The target is a bacterial 2-amino-4-hydroxy-6-hydroxymethyldihydropteridine pyrophosphokinase: MVIVYFSLGSNLGDRLGYMEAALSAFPAAGIRVRRVSSVYETDPVGLLDQPRFLNLAVQGATQWTPKRLLQAVQSIEKSLGRQRSVRWGPRSIDIDLLLYGRRVIKMPDLQIPHPRMAERRFVLLPLVEISPRAVDPWRHVTVRTLLERCHDRSCVEKYCKK

The starting design is a 66-residue minibinder: SAFDRLLAEDGPRYAANGLLYKRHSFYRFARRGGMTDAEAAEFVARMIRILERLQRVRNGLPDLDQ

Co-folded model of the target and the binder:
Amino acid sequence: MVIVYFSLGSNLGDRLGYMEAALSAFPAAGIRVRRVSSVYETDPVGLLDQPRFLNLAVQGATQWTPKRLLQAVQSIEKSLGRQRSVRWGPRSIDIDLLLYGRRVIKMPDLQIPHPRMAERRFVLLPLVEISPRAVDPWRHVTVRTLLERCHDRSCVEKYCKK
Amino acid sequence: SAFDRLLAEDGPRYAANGLLYKRHSFYRFARRGGMTDAEAAEFVARMIRILERLQRVRNGLPDLDQ
Repeated sequence: MVIVYFSLGSNLGDRLGYMEAALSAFPAAGIRVRRVSSVYETDPVGLLDQPRFLNLAVQGATQWTPKRLLQAVQSIEKSLGRQRSVRWGPRSIDIDLLLYGRRVIKMPDLQIPHPRMAERRFVLLPLVEISPRAVDPWRHVTVRTLLERCHDRSCVEKYCKK
Repeated sequence: SAFDRLLAEDGPRYAANGLLYKRHSFYRFARRGGMTDAEAAEFVARMIRILERLQRVRNGLPDLDQ
């Protein structure tokens, strides 16, 4: 079994419903879910009218290869009505593979660690909640250290339904 | 079995939150994945607790992140 980490995000429709549906599909995608973070909310950058994102992190374990796992989570995204807008539209669900054990993978269609993880506070904060000592094998530091060094100043806070 | 005990102990709670139908599906996937009955039952309980946390947040209830 290899320890893996994902980031889930949604800013369209029933955001928590999409997250629930995605997590429910993880066992069939070869993912033994171990921990799930609190739900976090981020504001859009600037004065945009886009819906706010909800985000959470998942720790899982798998026997599947990184490529097979990526294909499986992409299939989950598609099955949950991921709308293909012309460009840059809201997302019902995004599932990003962040880490796969200690492996570094640099392929056109698969990069691990996820290339944007270290720059995204909305990814790092939930990830640090569940696994602060998880190691970024490319940068040779923990994800807590990545969060401490992160330049992203966006507001990310635990979600409370109003 | 351990799964049968899980169903007997937690069934009413699962029914109340609409997660009843998922427990059998999770159990089948766990057993096909090579888990023993006891391992599969524990996995199902974990999945249901995780989904209940999410449902509580969705319904405006406190997040019990244990």

The site combines a helical stretch of the target, from L16 to A28, with strand residues from R32 to S37 and nearby loop residues such as D14, V39 and Y159. Binder helix 2 lies against target S24, P27 and A28, while helix 3 runs along both the helical stretch and the strand.

All structures here are computed, and every verdict on binding comes from a prediction, not a measurement. Each step makes one or more replacements in the template, meaning the best design so far.

Step 1 is M47->W, in helix 3, where methionine rests against target P27 and V33. Think of this replacement as a large downgrade to predicted binding. The variant has no reliable placement on the target, plausibly because the rigid indole is too bulky for a space that suits a flexible chain. M47 stays.

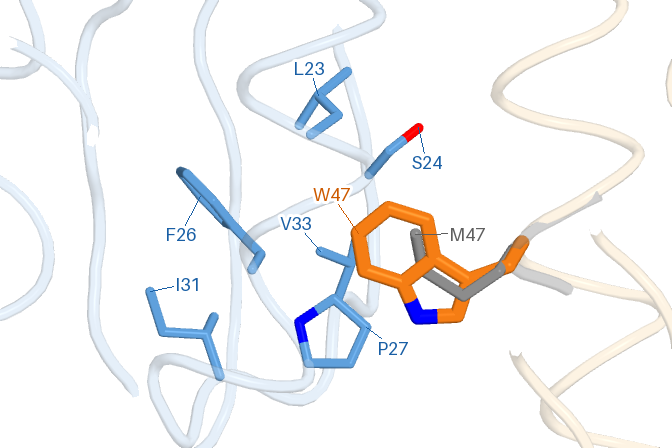
M47->W beside target L23, S24, F26, P27, I31 and V33, with the old side chain gray, the new one orange and target residues blue. Dashes in these pictures mark polar contacts in a single prediction; a bond that most other predictions lack is treated as absent in the text.

Step 2 combines R46->W, R53->A and R58->M in helix 3. R46 lies against target R34, and R53 hydrogen-bonds to the backbone of target V36. R58 forms salt bridges with target D14 and E20, and also contacts L16 and K161 there. If these replacements go ahead, the template is predicted to remain by far the better binder. No dependable complex emerges. Losing the arginines' polar bonds is a likely cause, though no single replacement can be blamed.

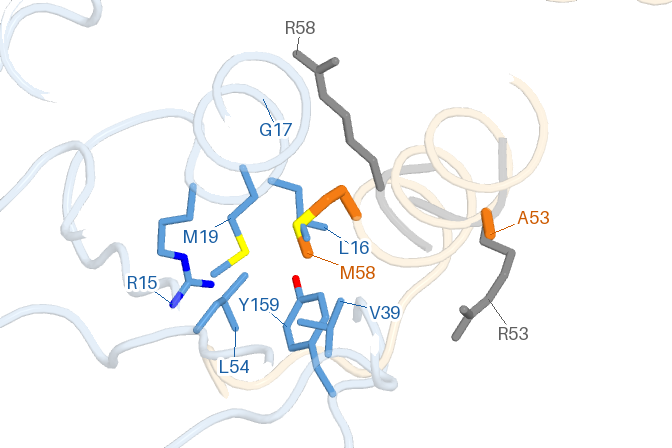
R58->M and R53->A, laid onto the template's pose, near target L16, V39 and Y159.

Step 3 is F26->S, in helix 2, where the ring covers target S24 and P27. The variant's predicted grip is far looser than before, so the template keeps F26. The binder finds no convincing position, probably because a small, polar serine cannot supply the broad surface that a ring offers to proline.

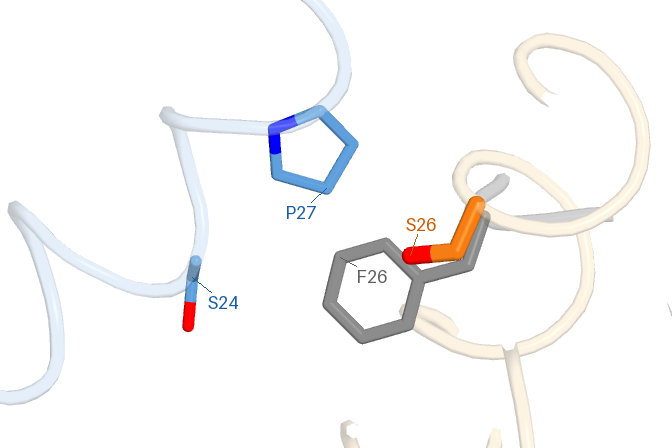
F26->S with target S24 and P27.

Step 4 is F29->A, a turn further along helix 2, where phenylalanine touches target A28. Next to the template, this variant is predicted to bind better, and it becomes the new template. A29 now meets target P27. Removing the bulky ring may let the helix settle more comfortably against the target.

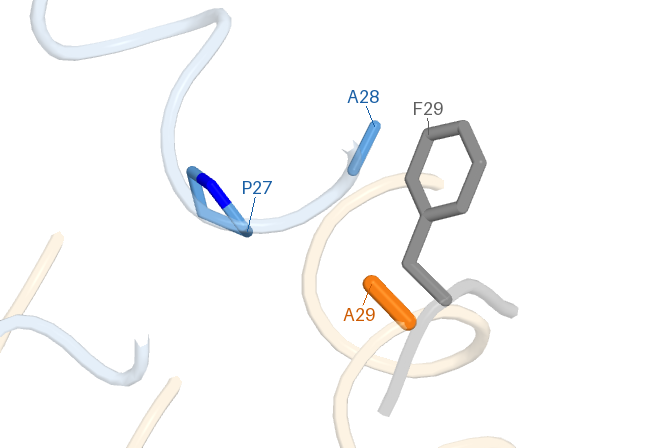
F29->A with target P27 and A28.

Step 5 is R53->V, replacing the helix 3 arginine that bonds to the backbone of target V36. Think of it as a major downgrade to modelled binding, and one that is not kept. The complex can no longer be placed with confidence. Valine presumably lacks the reach to engage the strand, and its side chain cannot donate a hydrogen bond.

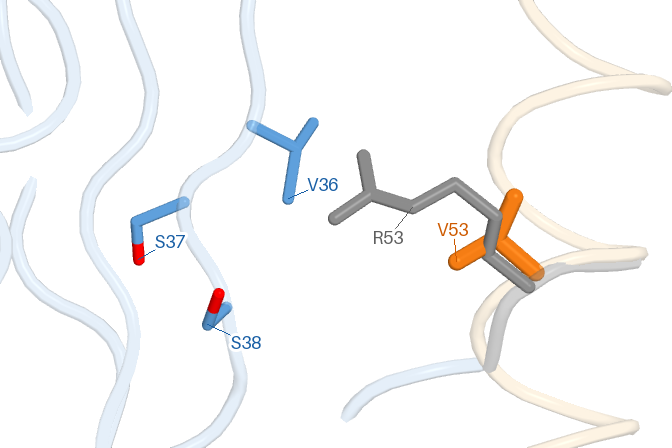
R53->V with target V36, S37 and S38.

Step 6 is Q55->Y, in helix 3, where glutamine leans on target E20 and hydrogen-bonds to it. If this replacement goes ahead, the template will be roughly matched in predicted binding, so Q55 stays. Tyrosine makes no lasting contact with the target, which suggests that the glutamine's bond contributes little.

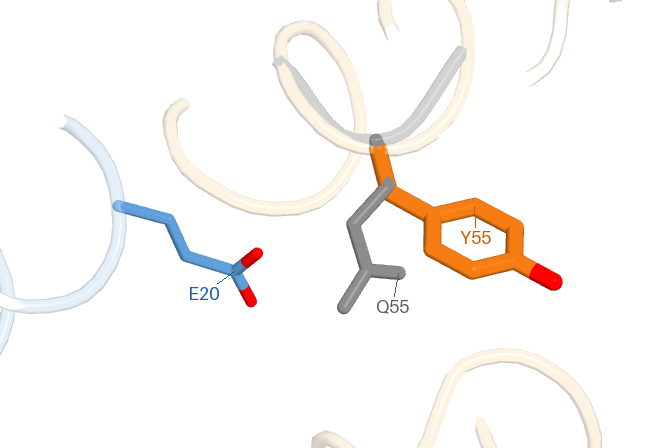
Q55->Y with target E20.

Step 7 is L19->I, in helix 2, where leucine only grazes target E20. The variant's computed grip is neither noticeably tighter nor looser, and the template stands. Isoleucine has no regular target partner, and binder Q55 stops leaning on target E20. Both lost contacts appear to be marginal.

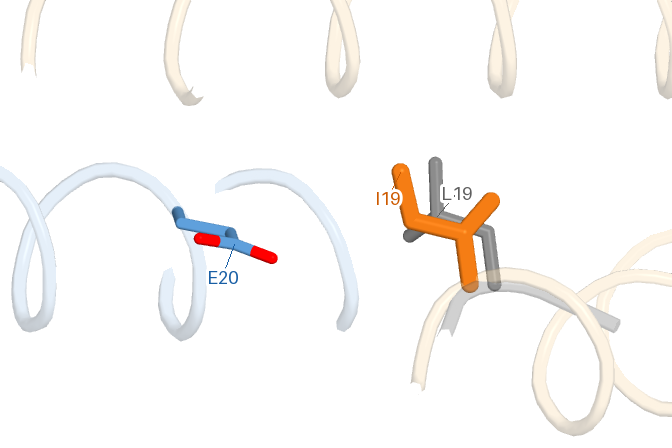
L19->I with target E20.

Step 8 is D10->T, in helix 1, where aspartate has no persistent contact with the target. Next to the template, the variant is expected to bind about equally well, and it is not adopted. Threonine also sits away from the interface, which probably explains why losing the charge matters so little.

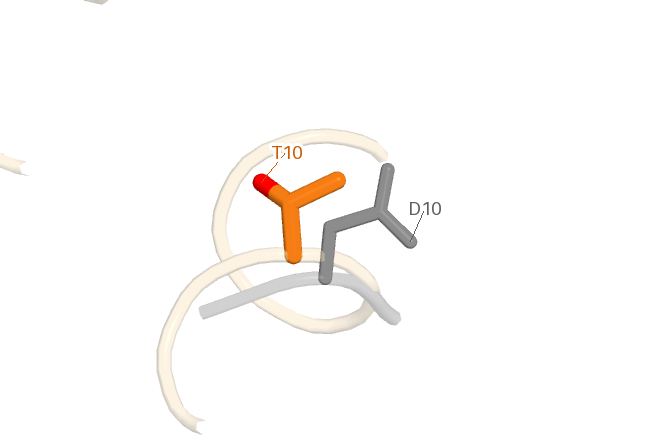
D10->T, with no target residue near enough to be drawn.

Step 9 combines F26->H in helix 2 with R53->M and L54->F in helix 3. F26 covers target S24 and P27, R53 bonds to the backbone of target V36, and L54 brushes target L16, M19, E20, L23, V39 and L56. Think of the trio as a downgrade to predicted binding, leaving the template unchanged.

The binder shifts on the site. H26 hydrogen-bonds to target E20 and S24, M53 meets target S38, and F54 presses against most of the patch that leucine brushed. Binder K22 gains a salt bridge with target E20, but binder A29 leaves target P27, and binder M35 and F43 leave target R32. The lost packing may outweigh the gains, although the three replacements cannot be judged separately.

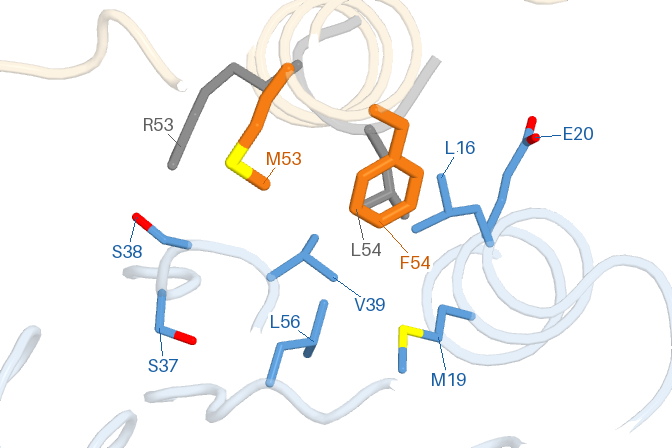
L54->F and R53->M with target L16, M19, E20, S37, S38, V39 and L56.

Step 10 is F43->Y, in helix 3, where the ring sits against target P27 and R32. If this replacement goes ahead, the template is predicted to be the better binder, so F43 remains. Tyrosine keeps both contacts and adds packing and a backbone hydrogen bond with target V33. The contacts do not explain the decline, though stripping water from the hydroxyl could cost more than the bond repays.

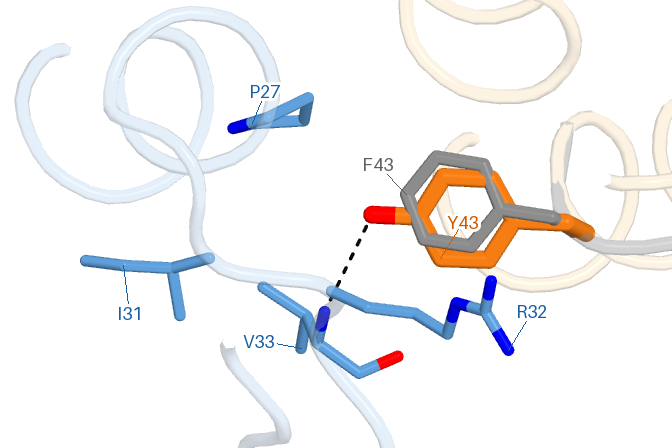
F43->Y with target P27, I31, R32 and V33.

Step 11 is L54->K, at the helix 3 leucine that lightly touches the target patch around L16, M19, E20 and V39. The variant's modelled grip is much looser than before, and L54 is retained. No trustworthy arrangement is found. Despite target E20, the patch is mostly nonpolar, so burying a charge there is probably costly.

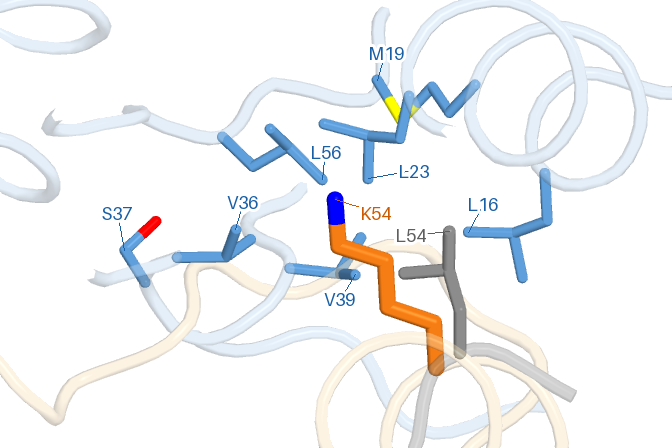
L54->K, laid onto the template's pose, near target L16, M19, L23, V39 and L56.

Step 12 is G33->M, at the end of helix 2, where glycine just skims target R32 and Q63. Next to the template, this variant is predicted to bind better, and it takes over as template. Methionine spreads across target P27, G30, I31 and R32, apparently filling space that glycine leaves empty. The gain comes even though binder R46 now sits near the like charge of target R32.

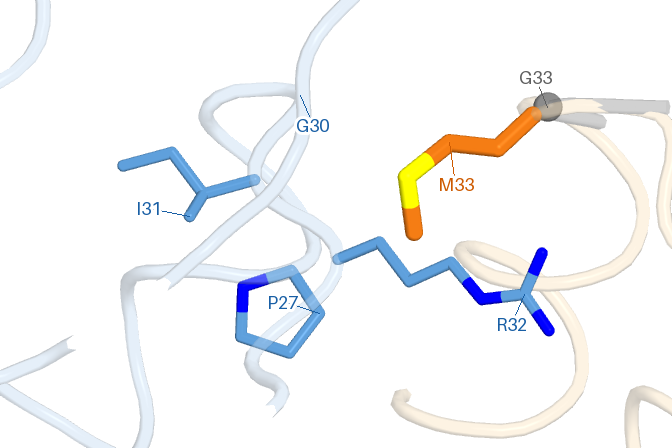
G33->M with target P27, G30, I31 and R32.

Step 13 is M33->P, replacing the methionine that now covers target P27 and G30 through R32. Think of it as a steep downgrade to computed binding; M33 stays. Proline makes no sustained target contact, binder F43 loses target V33, and binder R53 loses a hydrogen bond to target S38. Besides giving up methionine's packing, proline may distort the helix end, since it has no backbone NH.

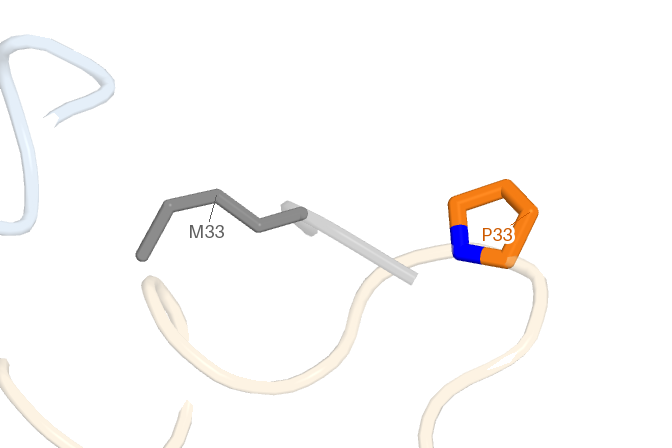
M33->P, with the old binder laid onto the new pose and no target residue near enough to be drawn.

Step 14 combines Y21->G and R23->A in helix 2 with V57->L in helix 3. Neither Y21 nor R23 steadily touches the target, while V57 rests on target L16 and Y159. If these replacements go ahead, the template is predicted to be outperformed, so all three are carried forward. G21 and A23 remain off the interface, and L57 meets target V39. Binder R53 trades its bond to target S38 for one to the S37 backbone, and binder Q55 loses its packing against target E20. Leucine's longer reach may seat helix 3 better, but its effect is not isolated.

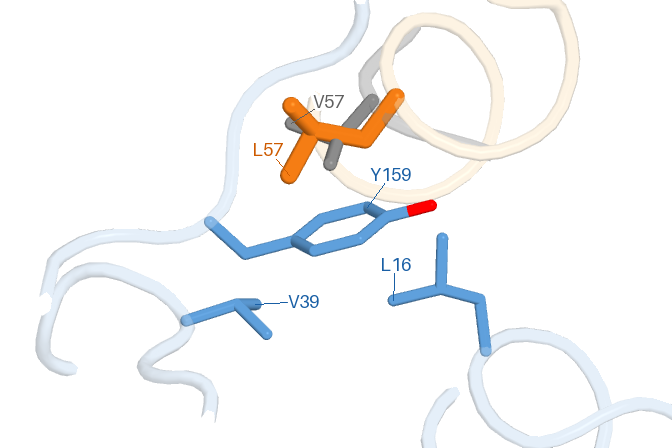
V57->L with target L16, V39 and Y159.

Step 15 is L54->V, where the template's leucine now nestles against target M19 and E20. The variant's predicted grip is far looser than before, and it is set aside. Its position on the target is uncertain. Valine is nonpolar too, but is probably too short to fill the space, and its branching suits a helix less well.

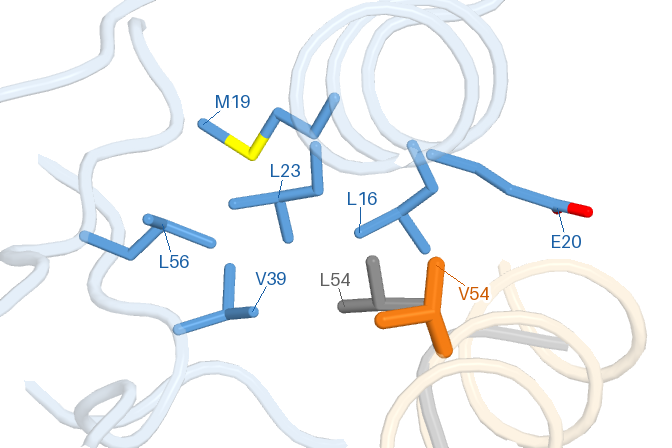
L54->V, laid onto the template's pose, near target L16, M19, E20, L23, V39 and L56.

Step 16 is L54->Q, at the same leucine against target M19 and E20. Next to the template, the variant is expected to bind far worse, so leucine stays. Again no credible complex forms. Glutamine has enough length, but its polar amide probably fits poorly among the nonpolar side chains there.

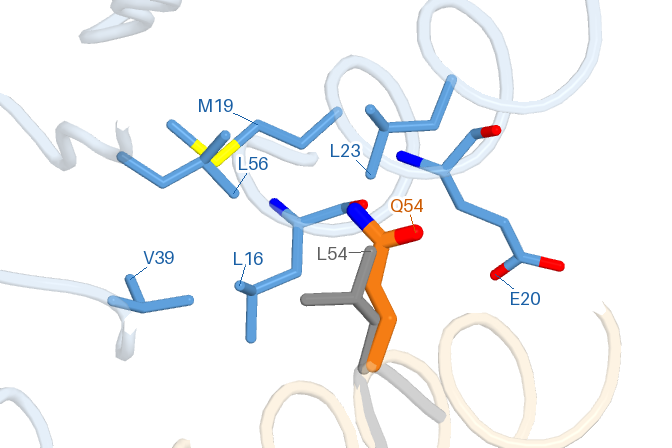
L54->Q, laid onto the template's pose, near target L16, M19, E20, L23, V39 and L56.

The best design overall is the template from step 14, carrying Y21->G, R23->A, F29->A, G33->M and V57->L. It has a confidently modelled interface and is predicted to bind far better than the start: SAFDRLLAEDGPRYAANGLLGKAHSFYRAARRMGMTDAEAAEFVARMIRILERLQRLRNGLPDLDQ

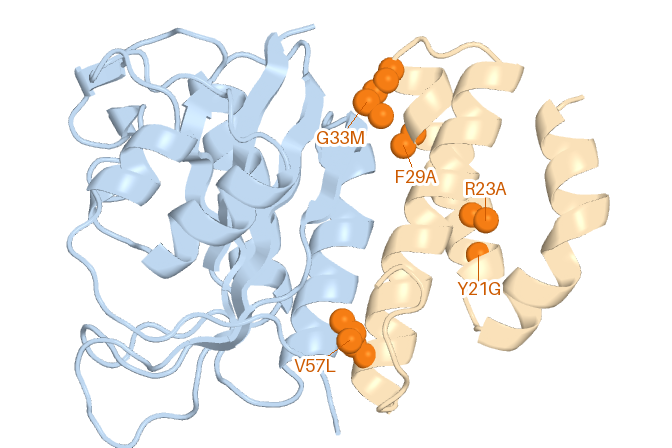
The final complex, with the target pale blue, the binder pale orange and side chains that differ from the start as orange spheres.

For this target, the predictions favor two well-fitted nonpolar clusters. Around target P27, the binder does best with phenylalanine at 26 and 43, flexible methionine at 33 and 47, and a small residue at 29. At target M19 and V39, it does best with leucine at 54, accompanied by a leucine at 57 that is tested only in combination. Polar bonds flank this packing: binder R53 reaches the backbone of target V36 and S37, while binder R58, never changed alone, pairs with target D14 and E20. Binder positions 10, 19 and 55 tolerate the replacements tried.

The predictions disfavor a charged, polar or shorter side chain at binder position 54, serine at 26, proline at 33, an added hydroxyl at 43, tryptophan at 47 and valine at 53. They reward side chains whose size and polarity match the local surface more consistently than they reward extra contacts.